Designing a nanobody against a DUF971 protein

The surface this nanobody covers runs from a strand, across hydrophobic side chains and exposed backbone at the end of a helix, to a charged loop. It belongs to a DUF971 domain-containing protein from Nannocystis. Every structure and binding effect here is computed, and nothing has been measured.

The target sequence is MTVPVDLAHHVRDNALEIAWADGLRVRLPVPLLRGWCPCATCQGHAPGLRFHDHGDAITLGHAEEVGAYALGLRFSDGHDSGIFSWSFLRALAEGREPQRV

The starting nanobody is QVQLQESGGGLVQPGGSLRLSCSASGSVGRILRMGWYRQALGKQRELVANIFYGDLTAYIDSVKGRFTISRDNAKNMVYLQMNSLKPEDTAVYFCNALVLDSGGISTNPFYWGQGTQVTVSS

Backbone model:
Amino acid sequence: MTVPVDLAHHVRDNALEIAWADGLRVRLPVPLLRGWCPCATCQGHAPGLRFHDHGDAITLGHAEEVGAYALGLRFSDGHDSGIFSWSFLRALAEGREPQRV
Amino acid sequence: QVQLQESGGGLVQPGGSLRLSCSASGSVGRILRMGWYRQALGKQRELVANIFYGDLTAYIDSVKGRFTISRDNAKNMVYLQMNSLKPEDTAVYFCNALVLDSGGISTNPFYWGQGTQVTVSS
């Protein structure tokens, strides 16, 4: 099941915590989320996703659900166009390559 | 390029312990995550444990309290201490990692080892 049952921003760890009904609970570092941002500005139109290192100082300013399928994230560098599907976040939590949706 | 090599597998009796190791070598720049998957005969590969940079760890429920993931960044090593082993822990264990080269942009930063067999049998 890709929809999480719990979501929390841990400011001290600079991480987004996500938990699923199957028992997986992960704190994803915010710079990791920023580096995998799937939006067209970050990834262009080339096939596949690339990680772009924006440094460890990036923090999370805002998170909101987008429809029933995703989380919109706004980062401290002003970047706010990233829409992270639940399946995308699950892939990152498991250490698998995420895919665009 | 990065290569991952596992070691430490073997045959152990129920209740026993093993420590798995995984080394990353080659053009290792920045390790964002290392982890362990396992695959039992006839089953799909499943996550066992993760460690992200900043030492943020996660485990599947069936191994919590028995397995501990840890790392040594100076040596580019990750370890899985496996205690109180059960027959259902029998599987090939794979190290995997998310590693950036020294340039900070990676086209395919996901790497897998070849696996090490763990057998828990009386």

Numbering is sequential along each chain, with no antibody scheme. Swaps are always in the binder, and each mutant is made from and compared with the template, the best design so far.

What does L56V do in CDR2? Computed binding drops sharply. The leucine lies against target D13, R27 and P29, but with valine the binder cannot be placed reliably. Branching next to the backbone may suit this loop poorly, though there are no new contacts to check that against.

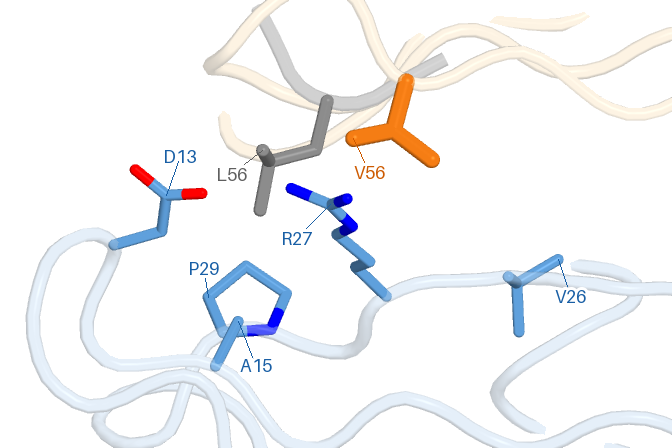
L56V near target D13, R27 and P29, with the old side chain gray, the new one orange and target residues blue. Each close-up shows one of several predicted models, with close polar atoms joined by dashes; the text follows the consensus of the predictions, so the two can differ.

How about F52I with L56E? Predicted binding is greatly reduced, and no dependable complex emerges. Binder F52 rests in a hydrophobic patch of target V26, L28, P29, L32 and A93. Isoleucine may fill it less well, and glutamate may be repelled by target D13, but the pair cannot be separated.

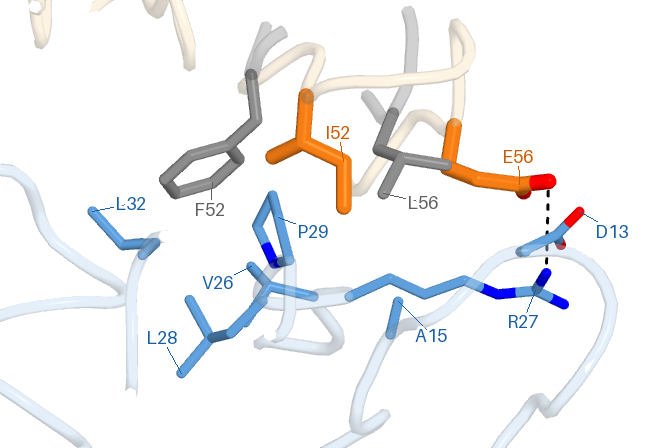
F52I and L56E near target D13, V26, R27, L28, P29 and L32.

Moving to CDR3, what comes of L98V, N108T and F110Y? Computed binding goes far down. Binder F110 lies against target W36 and G95 through P98, while the other two residues only graze the target. The mutant has no settled position, so the contacts cannot identify a culprit.

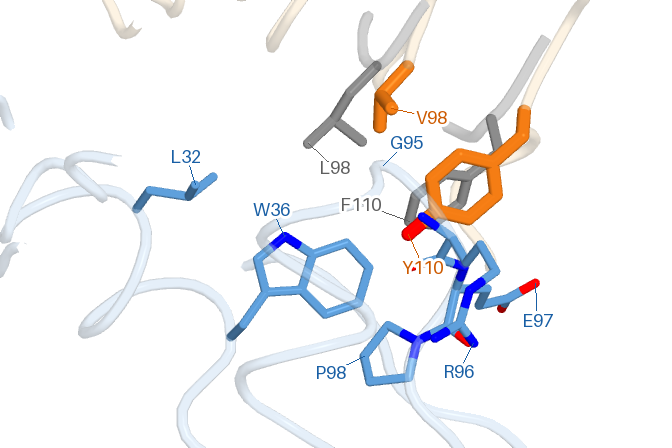
F110Y and L98V near target L32, W36 and G95 through P98.

And if we combine L56G, L98N, T107R and F110Y? Predicted binding is improved, and this becomes the template. Binder Y110 hydrogen-bonds to the backbone of target R96, N98 sits lightly by target G95, and R107 meets target R50 despite their like charges. G56 gives up most of the leucine's contacts, so those appear dispensable. Binder N50 gains a bond to target E94's backbone as binder R33 loses one. No single swap can take the credit.

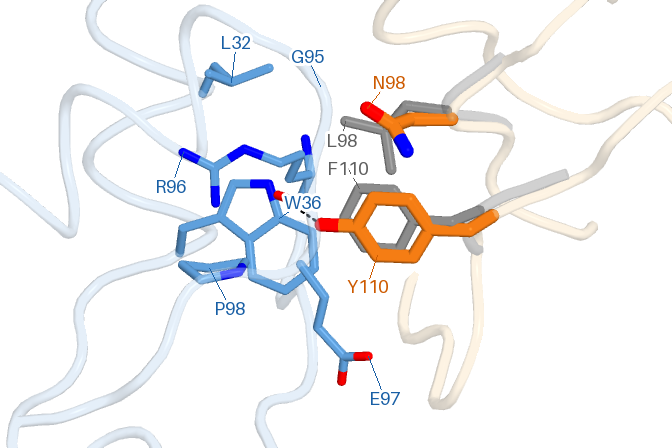
F110Y and L98N near target L32, W36 and G95 through P98.

What does a hydroxyl do in F52Y? Computed binding goes down. The ring stays in its patch and adds hydrogen bonds to the backbone of target L92 and A93, while binder K64 nears the similarly charged target R25. Those bonds may not repay the cost of burying a polar group.

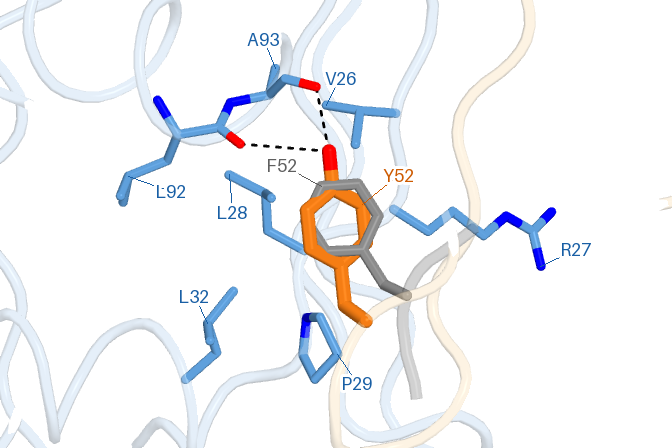
F52Y among target V26, L28, P29, L32, L92 and A93.

What about L100N? Computed binding goes up, and the swap joins the template. Both side chains touch target F51, so the differences lie around them. Binder L32 reaches target W36, binder Y53 trades a bond to target L32's backbone for contact with target F51 and a bond to D56, and binder R107 eases away from target R50's charge. Asparagine may let the loops settle better.

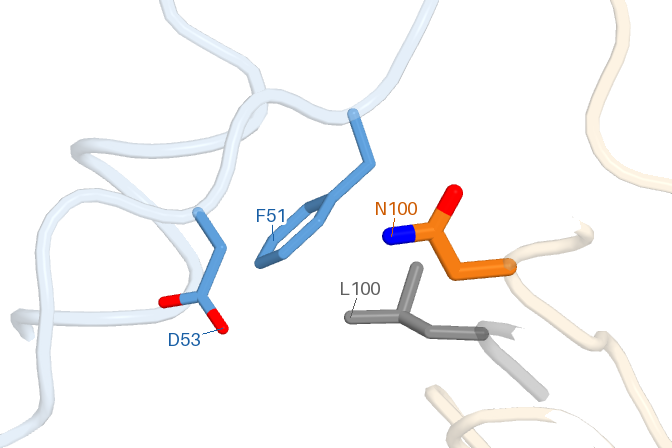
L100N near target F51 and D53.

Suppose we follow with N100I? Predicted binding is reduced. Isoleucine still touches target F51, but binder N108 loses target W36 and its bond to F51's backbone, and binder Y59 loses its backbone pairing with target R25. As with leucine, a hydrophobic side chain seems less suitable here than asparagine.

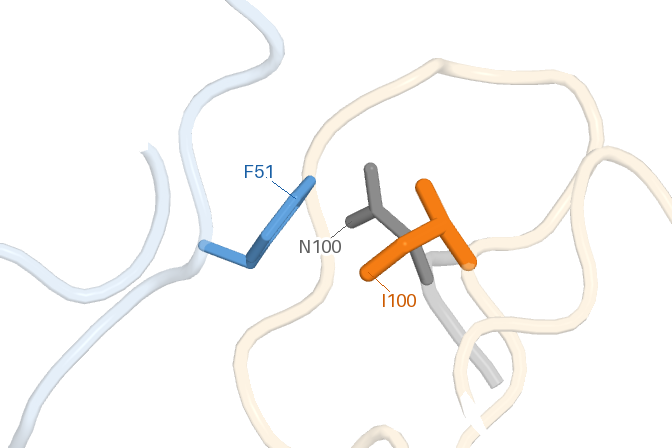
N100I beside target F51.

Where do F52D, Y53A, I105N and Y110F take us? To far lower computed binding, without a trustworthy complex. Aspartate would put a charge in the hydrophobic patch, a plausible cause. However, the mutant also removes the binder Y53 ring that meets target L32 and F51 and the Y110 hydroxyl by target E97, so the blame is uncertain.

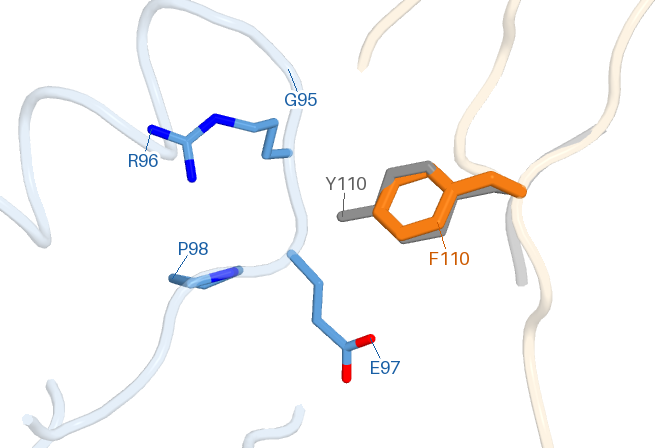
Y110F near target G95 through P98, with the mutant laid onto the template's pose.

How does Y53D fare alone? Computed binding falls. The tyrosine leans on target L32 and F51 and hydrogen-bonds to target D56, whereas aspartate merely brushes target P29. In this template, apparently, nothing makes up for the loss.

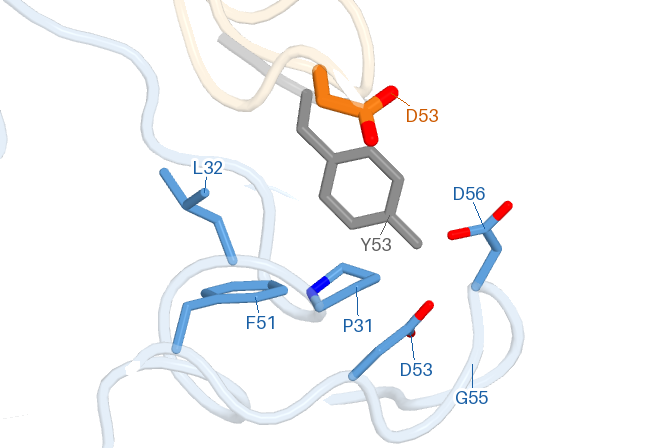
Y53D near target P31, L32, F51, D53 and D56.

What happens with R33M and I105R? Predicted binding is improved, and both are carried forward. Methionine keeps the arginine's contact with target G95, without the charge. Binder R105 hydrogen-bonds through its backbone to target R50, which isoleucine hardly reached. Binder N100 and N108 also engage target R50, and R107 meets target E97. A closer CDR3 fit may explain the gain, but neither swap is isolated.

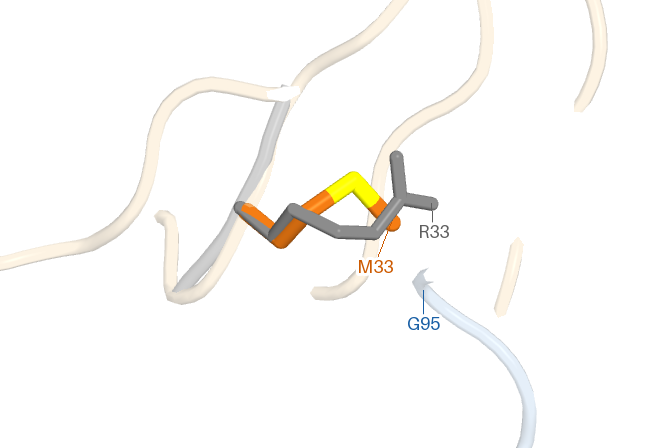
R33M beside target G95.

And Y53D together with S106G and P109E? Computed binding rises, giving a new template. Aspartate again sheds the tyrosine's contacts, G106 only skims target R50, and position 109 has no lasting contact before or after. Binder L47 gains target L24, and binder D61 pairs backbones with target G23, but the bond from binder N100 to target R50 and the salt bridge from binder R107 to target E97 disappear. The contacts do not clearly explain this result, and the companion swaps or the changed template may offset Y53D.

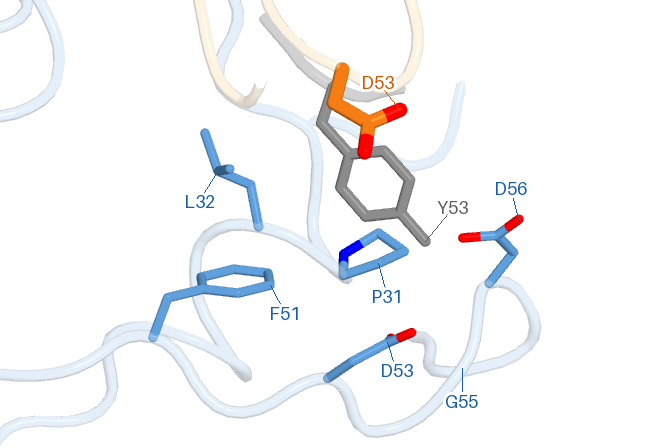
Y53D near target P31, L32, F51, D53 and D56.

What does F52Y do in this setting? Predicted binding is essentially unchanged, and the template keeps phenylalanine. The hydroxyl bonds to target A93's backbone, while binder N50 loses its bond to target E94's. Again, the added polarity seems to bring no net benefit.

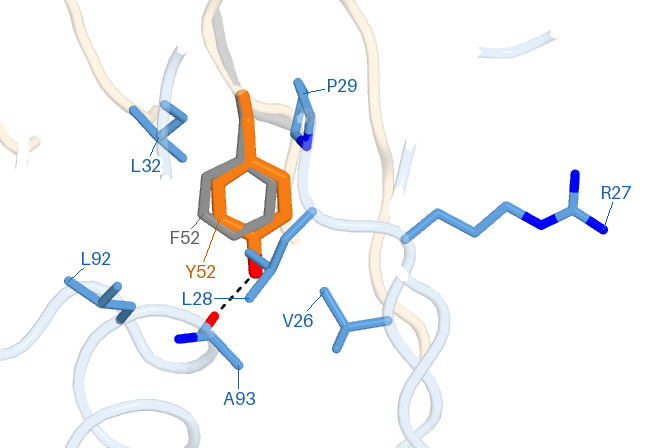
F52Y among target V26, L28, P29, L32, L92 and A93.

How about N108V? Predicted binding is improved, and valine stays. Both residues contact target W36, but a small hydrophobic side chain probably suits that ring better. Binder N98 now hydrogen-bonds to target G95's backbone, and binder G106 pairs backbones with target F51, suggesting a better seated loop.

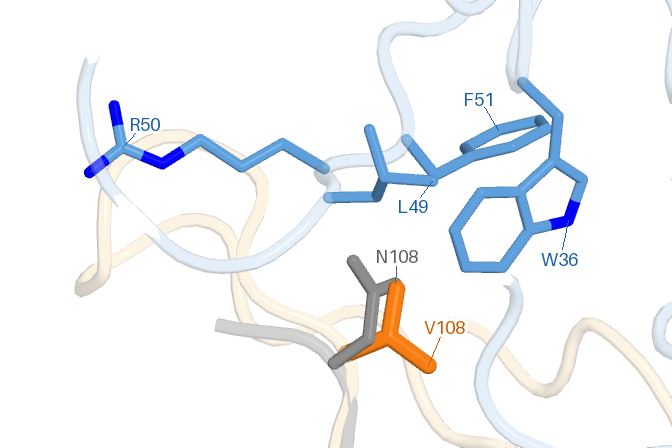
N108V near target W36, L49, R50 and F51.

What follows from R107D, V108M and Y110N? Computed binding goes down steeply. Binder position 107 exchanges one like-charge neighbor, target R50, for another, target E97. Methionine spreads from target W36 to R96 and E97, where the tyrosine lay, and N110 bonds to target G95's backbone while binder N98 loses its hold there. Repulsion, crowding and the missing ring could all contribute.

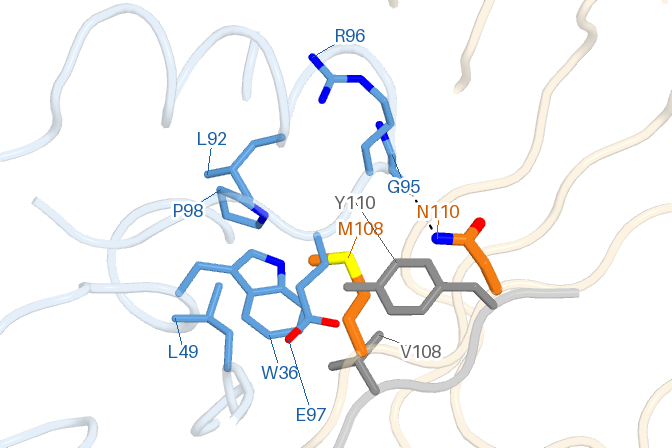
V108M and Y110N near target W36 and G95 through P98.

What if we make F52E, N100S and G104L? Predicted binding is much reduced, with no reliable placement. Glutamate would bring charge into the hydrophobic patch, serine may miss the asparagine's bond to target F51's backbone, and leucine adds bulk near target R50. The charge is a likely problem, but it is not tested alone.

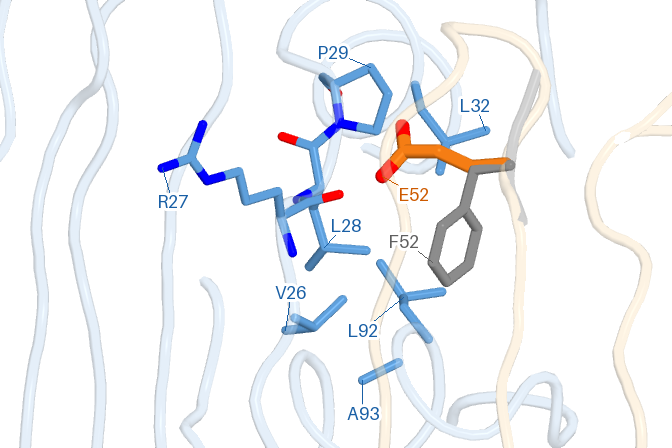
F52E among target V26, L28, P29, L32, L92 and A93, with the mutant laid onto the template's pose.

In CDR1, what does L32N do? Computed binding plunges, and the model finds no convincing complex. The binder's leucine nestles among the target's own L32, W36 and F51. Asparagine is similar in size but polar, so this spot probably needs a hydrophobic side chain.

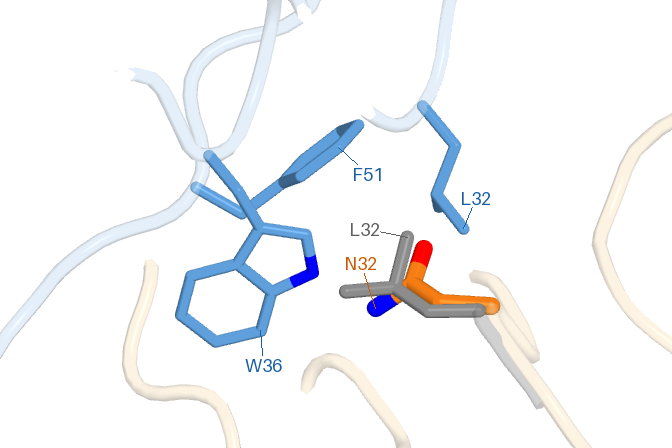
L32N near target L32, W36 and F51, with the mutant laid onto the template's pose.

And R30H, D53E and Y59W? Predicted binding stays about level, and the template stands. Histidine gives up the arginine's salt bridge to target D53, binder E53 remains at the fringe by target P29, and binder W59 keeps the backbone pairing with target R25. The salt bridge may matter little, unless the other swaps compensate.

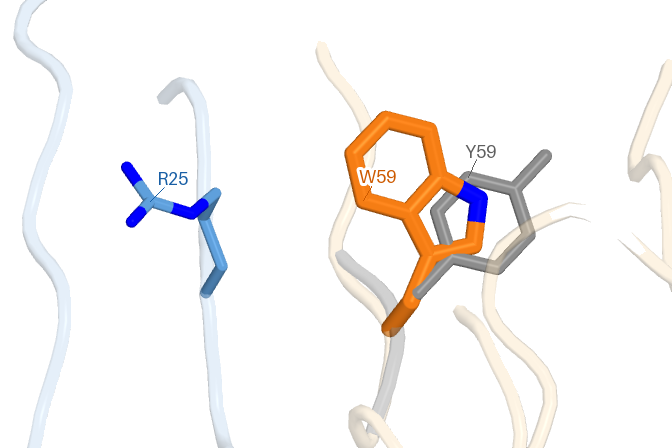
Y59W beside target R25.

The best design overall is the template that results from N108V, with computed binding far above the start and a confidently predicted interface. It carries R33M, Y53D, L56G, L98N, L100N, I105R, S106G, T107R, N108V, P109E and F110Y.

Its sequence is QVQLQESGGGLVQPGGSLRLSCSASGSVGRILMMGWYRQALGKQRELVANIFDGDGTAYIDSVKGRFTISRDNAKNMVYLQMNSLKPEDTAVYFCNANVNDSGGRGRVEYYWGQGTQVTVSS

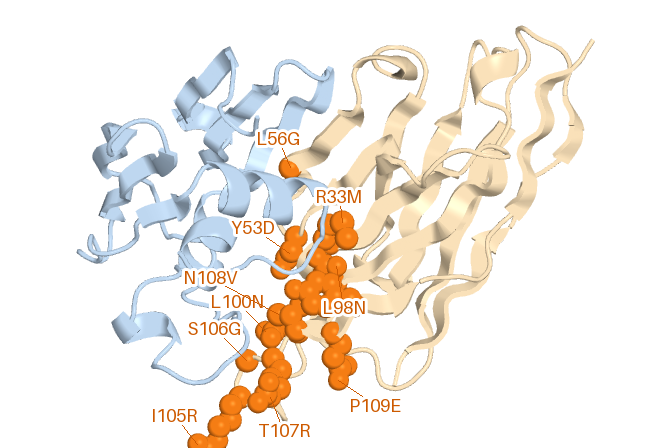
The final complex, with the target pale blue, the binder pale orange and side chains that differ from the start as orange spheres.

So what does this target want? The predictions favor a hydrophobic core: phenylalanine at binder 52 in the patch around target V26, L28 and A93, leucine at binder 32 among target L32, W36 and F51, and valine at binder 108 against W36. Around it, they favor hydrogen bonds to the target's backbone, from binder Y37, N50 and N98 to target A93 through G95, and from binder N100 to target F51. The backbones of binder T57, Y59 and D61 pair with the strand from target G23 to R27, and Y110 covers target R96 and E97.

The predictions argue against a polar residue at binder 32, leucine or isoleucine at 100, and valine at 56, and tyrosine at 52 offers no gain. Charge at 52 and loss of the ring at 110 also look unfavorable, though both are seen only alongside other swaps.